Mutating a nanobody against a Bacillales tetratricopeptide repeat protein

The target, a tetratricopeptide repeat protein from Bacillales: MSVDQNLLGKVLEKEGKIDEAILLYEENVEKGFDGSFPYDRLSIIYRKQGKFADEIRILEKAISVFEKVNKQRPDRDPKLHQYKKRLEKAKKLME

The starting binder, a 113-residue nanobody: QVQLVESGGGLVQPGRSLRLSCAASGYTISDKIVAWYRQAPGKQRELVASILSSGITRYADSVKGRFTISRDNGKNTVYLQMNSLKPEDTAVYYCNVRALRYWGQGTQVTVSS

Folding the sequences together gives this model.
């Protein structure tokens, strides 16, 4: 279900249906999807829309999720580092 | 059998308010993503408001500050409170529970002098 929703969201983005794609990604984020895709897509979308408060919310959720994933997973620490840096930048942009 | 029934539409003057209801039967929607869409004649259906399973709400820019989506867990119903209505809000309004991939018949809202 969650992987399929990410794939459908990508199709919707290509079709220009950005608001519908956001709903699918937000659902996966709400469920704590343990891969980077919905967090990466939403943070990019919200940055492009100038919705920095939403970007910050997504990045904070991503950090919370990735702190809890298996420490042996190869993408965990690189993504945590990336999300923390992006969070600091987003906070400065919202000022 | 799962049903979503939109209600509460009507003809109103600009500046007035309406409250739409999306009542579900045969399926619990209190913890689901529910969204309101609208479609005006000759236009594509557009997302107006949504409420996430967590209770977080989101709005299209055109309705922000005027419309409020809410949930009543006891009635298995989601509402759209529409204040300060404008002629450009005229449309058929549909609710959608994302997990169901299903659209009802909608409820007409007409805002006209």

The site is largely helical and mixes acidic side chains with hydrophobic and basic ones. Initially, the binder's Ile33 (CDR1) meets target Glu27, and its framework Leu47 lies against target Asp19 and Leu23. In CDR2, Leu52 touches target Glu26, Ile56 touches target Arg57, and Arg58 reaches target Ile22, Tyr46 and Asp54.

Numbering runs sequentially along each chain and follows no antibody scheme. Every structure, gain, loss and tie described here is computed rather than measured.

1. How does I56T alter the interaction between binder and target? Prediction: The interaction is enhanced. In CDR2, isoleucine rests against target Arg57, whereas threonine's hydroxyl hydrogen-bonds to target Glu30. The pose shifts, bringing binder Ser50 against target Leu23 and letting binder Ser53 hydrogen-bond to target Glu27. The gain may reflect both the new bond and the new seating. I56T is carried forward.

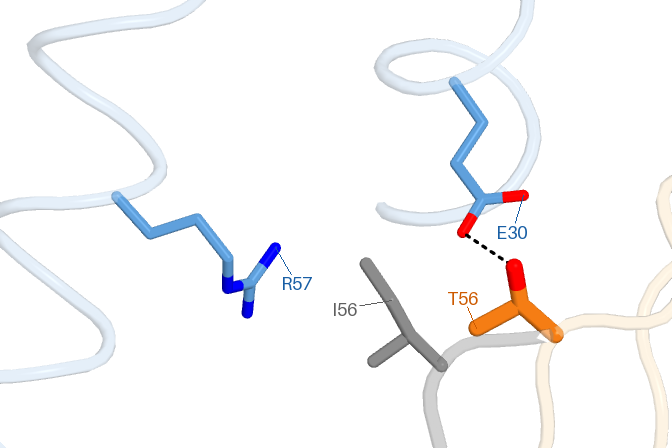
I56T is shown with target Glu30 and Arg57, with the old side chain gray, the new one orange and target residues blue. Each close-up shows one of several predicted models, with close polar atoms joined by dashes; the text counts only contacts that most of the models share.

2. Would the I33V variant outcompete the best design so far for the target? Prediction: No, plausibly it would lose. Valine in CDR1 touches target Leu23 and Glu27 just as isoleucine does, so the contacts do not explain the loss. With one carbon fewer, it may fill the space less snugly. Ile33 stays.

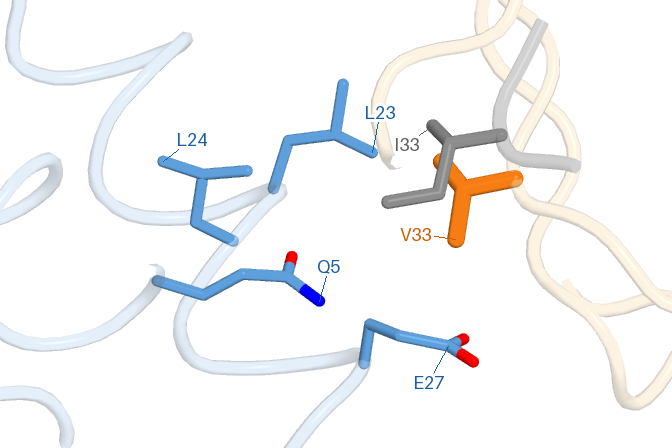
I33V is shown with target Gln5, Leu23, Leu24 and Glu27.

3. Is R58A favourable or unfavourable for binding? Prediction: Strongly unfavourable. Arg58 in CDR2 forms a salt bridge with target Glu26 and a hydrogen bond with target Tyr46, despite lying near the target's positive Arg57. Alanine can make neither bond and offers little surface in exchange, a likely cause, although the variant cannot be placed reliably on the target. Arg58 stays.

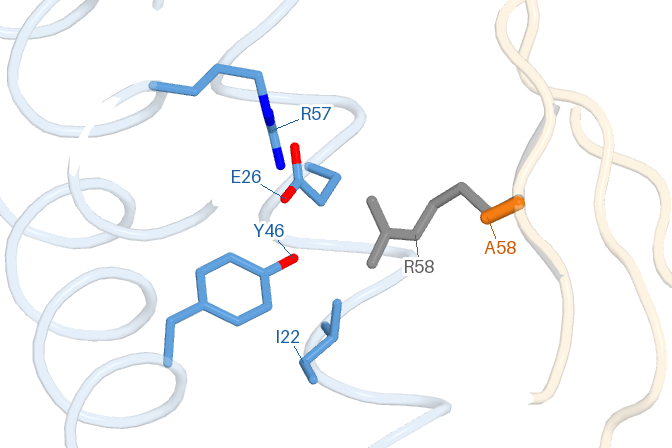
R58A is overlaid on the earlier design's pose, with target Ile22, Glu26, Tyr46 and Arg57.

4. How do T56L and R58M together alter the interaction? Prediction: It is greatly diminished. These CDR2 mutations remove the hydroxyl that bonds to target Glu30 and the charged group that bonds to target Glu26 and Tyr46. Losing both polar anchors may be too costly, but the binding geometry is uncertain and neither mutation can be blamed alone. Neither is kept.

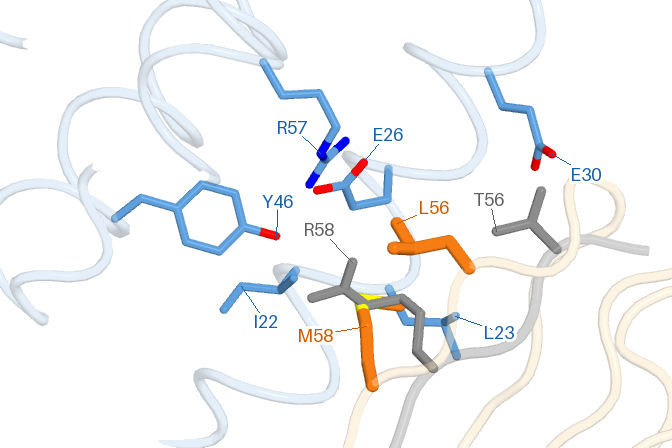
T56L and R58M are shown with target Ile22, Leu23, Glu26, Glu30, Tyr46 and Arg57.

5. Would a variant with L52F and T56L outcompete the best design so far? Prediction: No, it would probably lose. Leu52 in CDR2 nestles against target Leu23, Glu26 and Glu30. A phenyl ring may fit poorly there, while leucine at binder position 56 cannot hydrogen-bond to target Glu30. No dependable pose emerges, and the two effects cannot be separated. Both mutations are dropped.

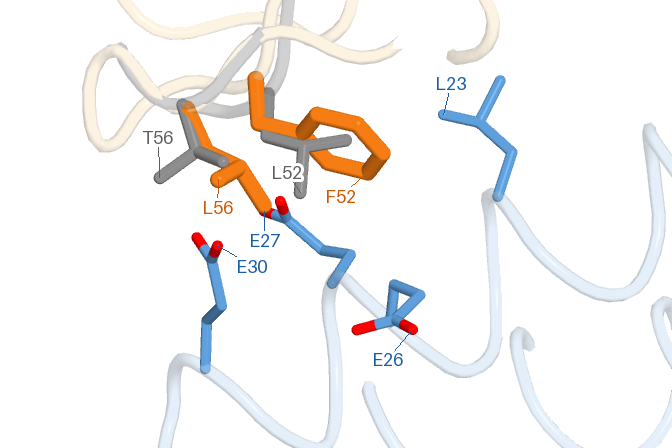
L52F and T56L are overlaid on the earlier design's pose, with target Leu23, Glu26, Glu27 and Glu30.

6. Is R98V favourable or unfavourable for binding? Prediction: Strongly favourable. Arg98 in CDR3 has no lasting contact with the target, whereas valine sits against target Glu20 and Leu24. Binder Ile33 now also reaches target Leu24, and binder Ala99 meets target Leu8. A compact hydrophobic side chain probably suits this leucine-rich surface better than a long, flexible, charged one. R98V is carried forward.

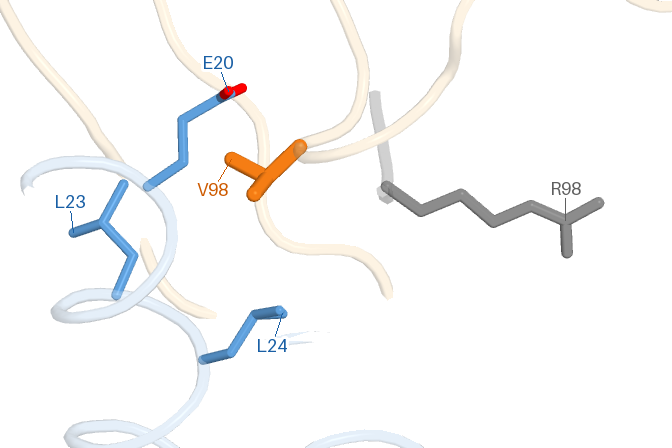
R98V is shown with target Glu20, Leu23 and Leu24, with the old binder overlaid on the new pose.

7. How does R58L alter the interaction? Prediction: It leaves the interaction about the same. This CDR2 position gives up its bonds to target Glu26 and Tyr46, and leucine instead leans on target Leu23 and Glu26. Nonpolar contact and relief from repulsion by target Arg57 may repay the loss. Set beside R58A, this suggests that bulk matters, though the binder has since gained Val98. Arg58 stays.

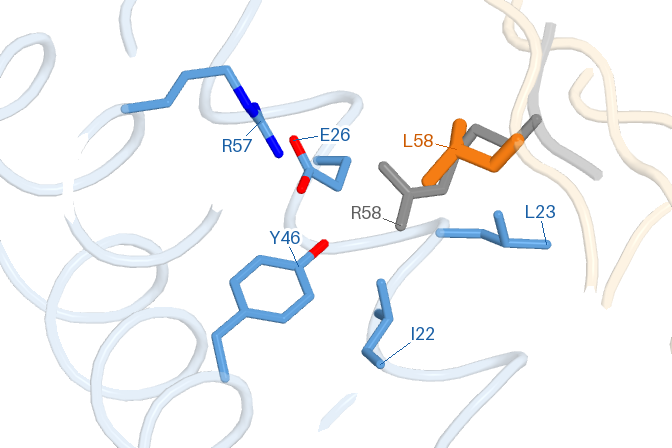
R58L is shown with target Ile22, Leu23, Glu26, Tyr46 and Arg57.

8. Would the S50D variant outcompete the best design so far? Prediction: No, plausibly it would lose. Both side chains at this CDR2 position touch target Leu23, but holding a charge against a hydrophobic residue is probably costly. Binder Tyr37 also loses its hydrogen bond to target Glu20, and binder Ala99 leaves target Leu8. S50D is dropped.

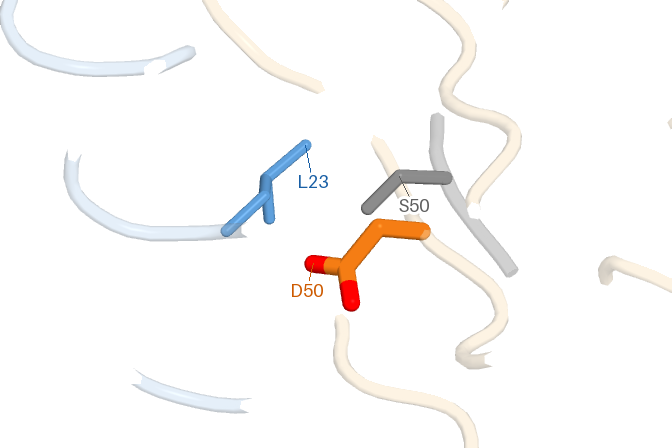
S50D is shown with target Leu23.

9. Is S54D favourable or unfavourable for binding? Prediction: Strongly unfavourable. Ser54 in CDR2 hydrogen-bonds to target Glu30. Aspartate still touches that glutamate but sets one negative charge beside another, and binder Thr56 loses its own bond to it. Trading hydrogen bonds for repulsion probably explains the drop. Ser54 stays.

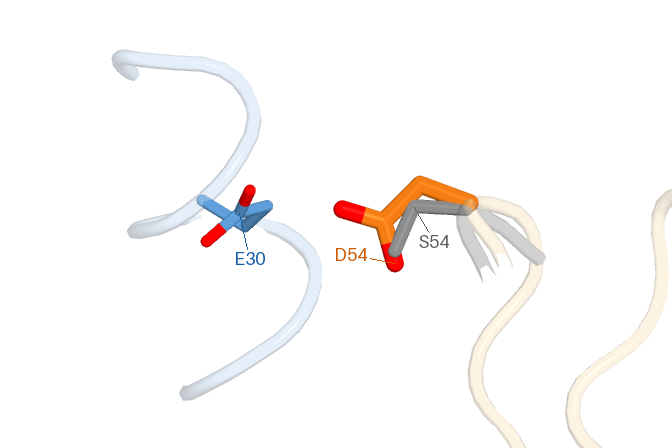
S54D is shown with target Glu30.

10. How does L52I alter the interaction? Prediction: The interaction is diminished. In the best design so far, this CDR2 leucine contacts target Leu23 and Glu26, whereas isoleucine meets target Glu27 and Glu30. The two are equal in size, so branching nearer the backbone may be what costs the side chain its hydrophobic partner. Leu52 stays.

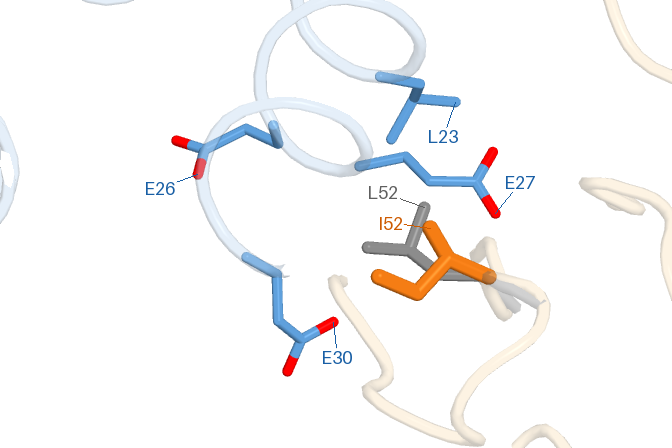
L52I is shown with target Leu23, Glu26, Glu27 and Glu30.

11. Would a variant with S50G and A99L outcompete the best design so far? Prediction: Yes, plausibly it would. In CDR3, Ala99 reaches only target Leu8, while leucine spans target Leu8, Leu12 and Leu24. In CDR2, glycine keeps little of serine's contact with target Leu23. Binder Arg58 also gains a salt bridge to target Asp54. Fuller burial of the target's leucines is a reasonable explanation, but neither mutation is tested alone. Both are carried forward.

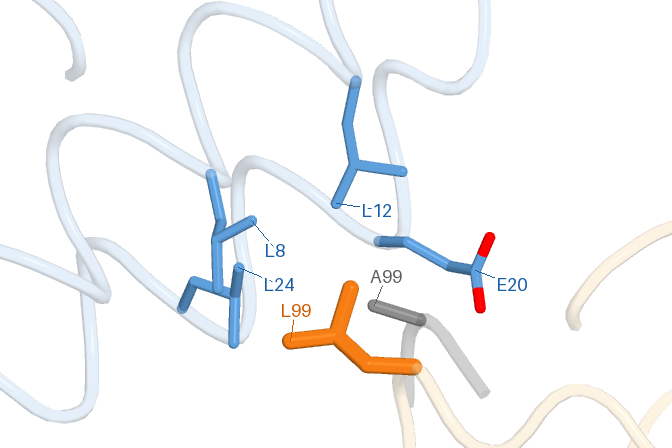
A99L is shown with target Leu8, Leu12, Glu20 and Leu24.

12. Is I33P favourable or unfavourable for binding? Prediction: Unfavourable. Ile33 in CDR1 covers target Leu23, Leu24 and Glu27, and proline retains only the glutamate. Binder Leu99 also slips off target Leu8 and Leu12, so the cost probably lies in lost hydrophobic contact at both loops. Ile33 stays.

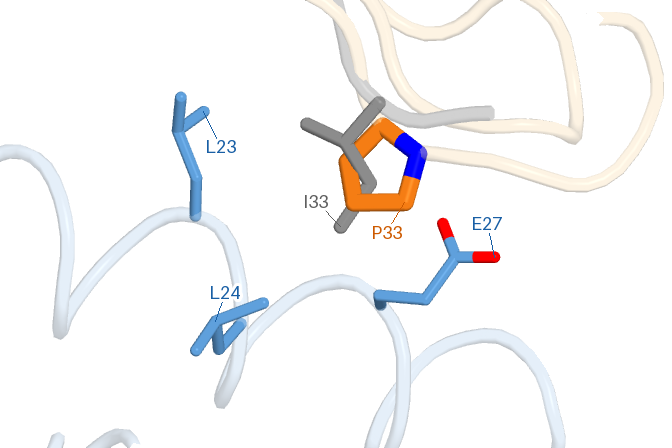
I33P is shown with target Leu23, Leu24 and Glu27.

13. How do I33F and V98K together alter the interaction? Prediction: It is greatly diminished. Phenylalanine in CDR1 keeps isoleucine's partners, but lysine in CDR3 gives up valine's contact with target Leu24 and finds no stable replacement. Binder Arg58 also loses its salt bridge to target Asp54. Lysine's behaviour echoes that of the original Arg98, although the bulky ring may share the blame. Neither mutation is kept.

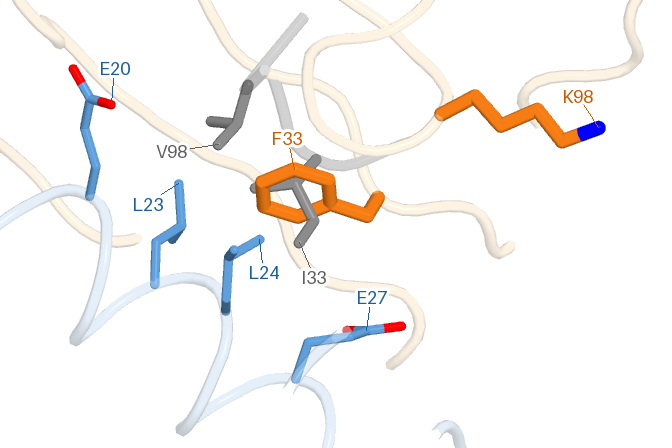
I33F and V98K are shown with target Glu20, Leu23, Leu24 and Glu27.

14. Would the L52T variant outcompete the best design so far? Prediction: No, it would probably lose by a wide margin. Threonine in CDR2 touches target Glu27 and hydrogen-bonds to target Glu30, but abandons leucine's contacts with target Leu23 and Glu26. Binder Arg58 loses its salt bridge to target Glu26 as well. The new bond apparently cannot offset these losses. Leu52 stays.

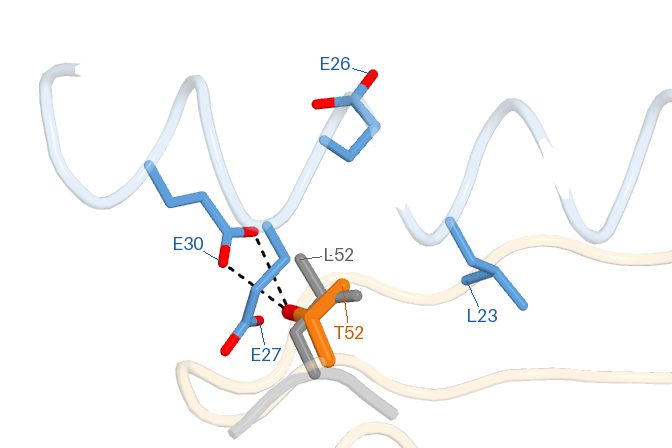
L52T is shown with target Leu23, Glu26, Glu27 and Glu30.

15. Is L52P favourable or unfavourable for binding? Prediction: Strongly unfavourable. Proline exchanges leucine's contacts with target Leu23, Glu26 and Glu30 for target Glu27 alone, and binder Ser54 no longer bonds to target Glu30. As with isoleucine and threonine, leaving target Leu23 and Glu26 seems costly, and proline may also distort CDR2. L52P is dropped.

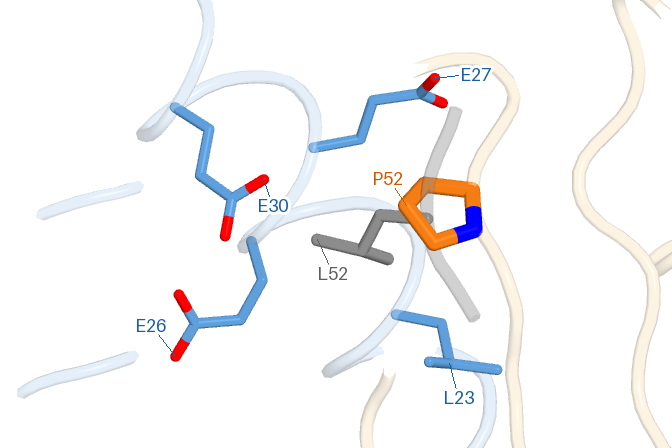
L52P is shown with target Leu23, Glu26, Glu27 and Glu30.

16. How does I33E alter the interaction? Prediction: It is greatly diminished. Glutamate in CDR1 still touches target Leu23 and Glu27, but loses target Leu24 and brings a like charge close to target Glu27. Bonds from binder Tyr37 to target Glu20 and from binder Arg58 to target Asp54 also disappear. Repulsion and poorer hydrophobic contact probably combine. Ile33 stays.

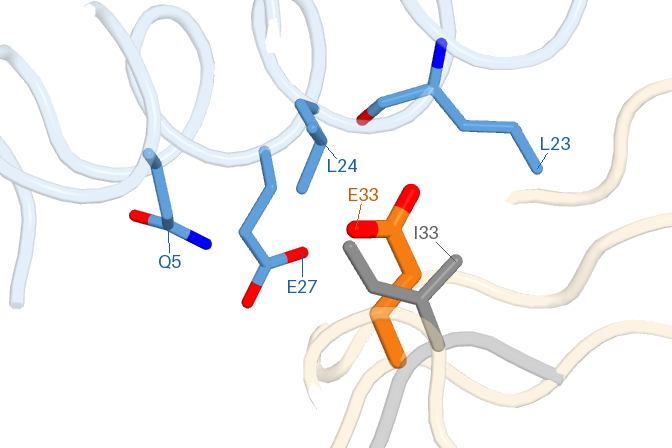
I33E is shown with target Gln5, Leu23, Leu24 and Glu27.

The best design overall carries S50G, I56T, R98V and A99L, and is predicted to bind far better than the starting nanobody: QVQLVESGGGLVQPGRSLRLSCAASGYTISDKIVAWYRQAPGKQRELVAGILSSGTTRYADSVKGRFTISRDNGKNTVYLQMNSLKPEDTAVYYCNVVLLRYWGQGTQVTVSS

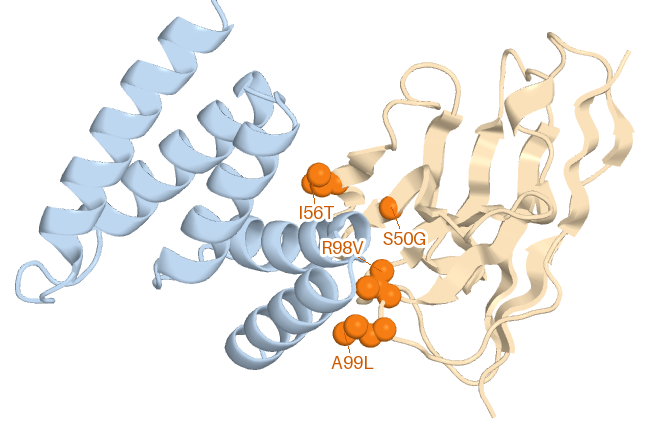
The whole final complex is shown with the target pale blue, the binder pale orange and the side chains that differ from the start as orange spheres.

The predictions favour a binder that covers this target's leucines with aliphatic side chains. Binder Ile33 and Leu52 share target Leu23, binder Val98 meets target Leu24, and binder Leu99, introduced alongside Gly50, extends to target Leu8 and Leu12. Shape appears to matter, since even I33V and L52I fare worse.

Around that core, they favour neutral hydrogen-bond donors facing glutamates: binder Ser54 and Thr56 at target Glu30, with binder Ser53 and Tyr37, neither of them varied, at target Glu27 and Glu20 respectively. Binder position 58 seems to need a substantial side chain, either arginine bridging target Glu26 and Asp54 or leucine, which does about as well where tried. The changes to avoid in the binder are acidic residues at 33, 50 and 54, proline at 33 or 52, threonine at 52, alanine at 58 and, probably, long basic side chains at 98.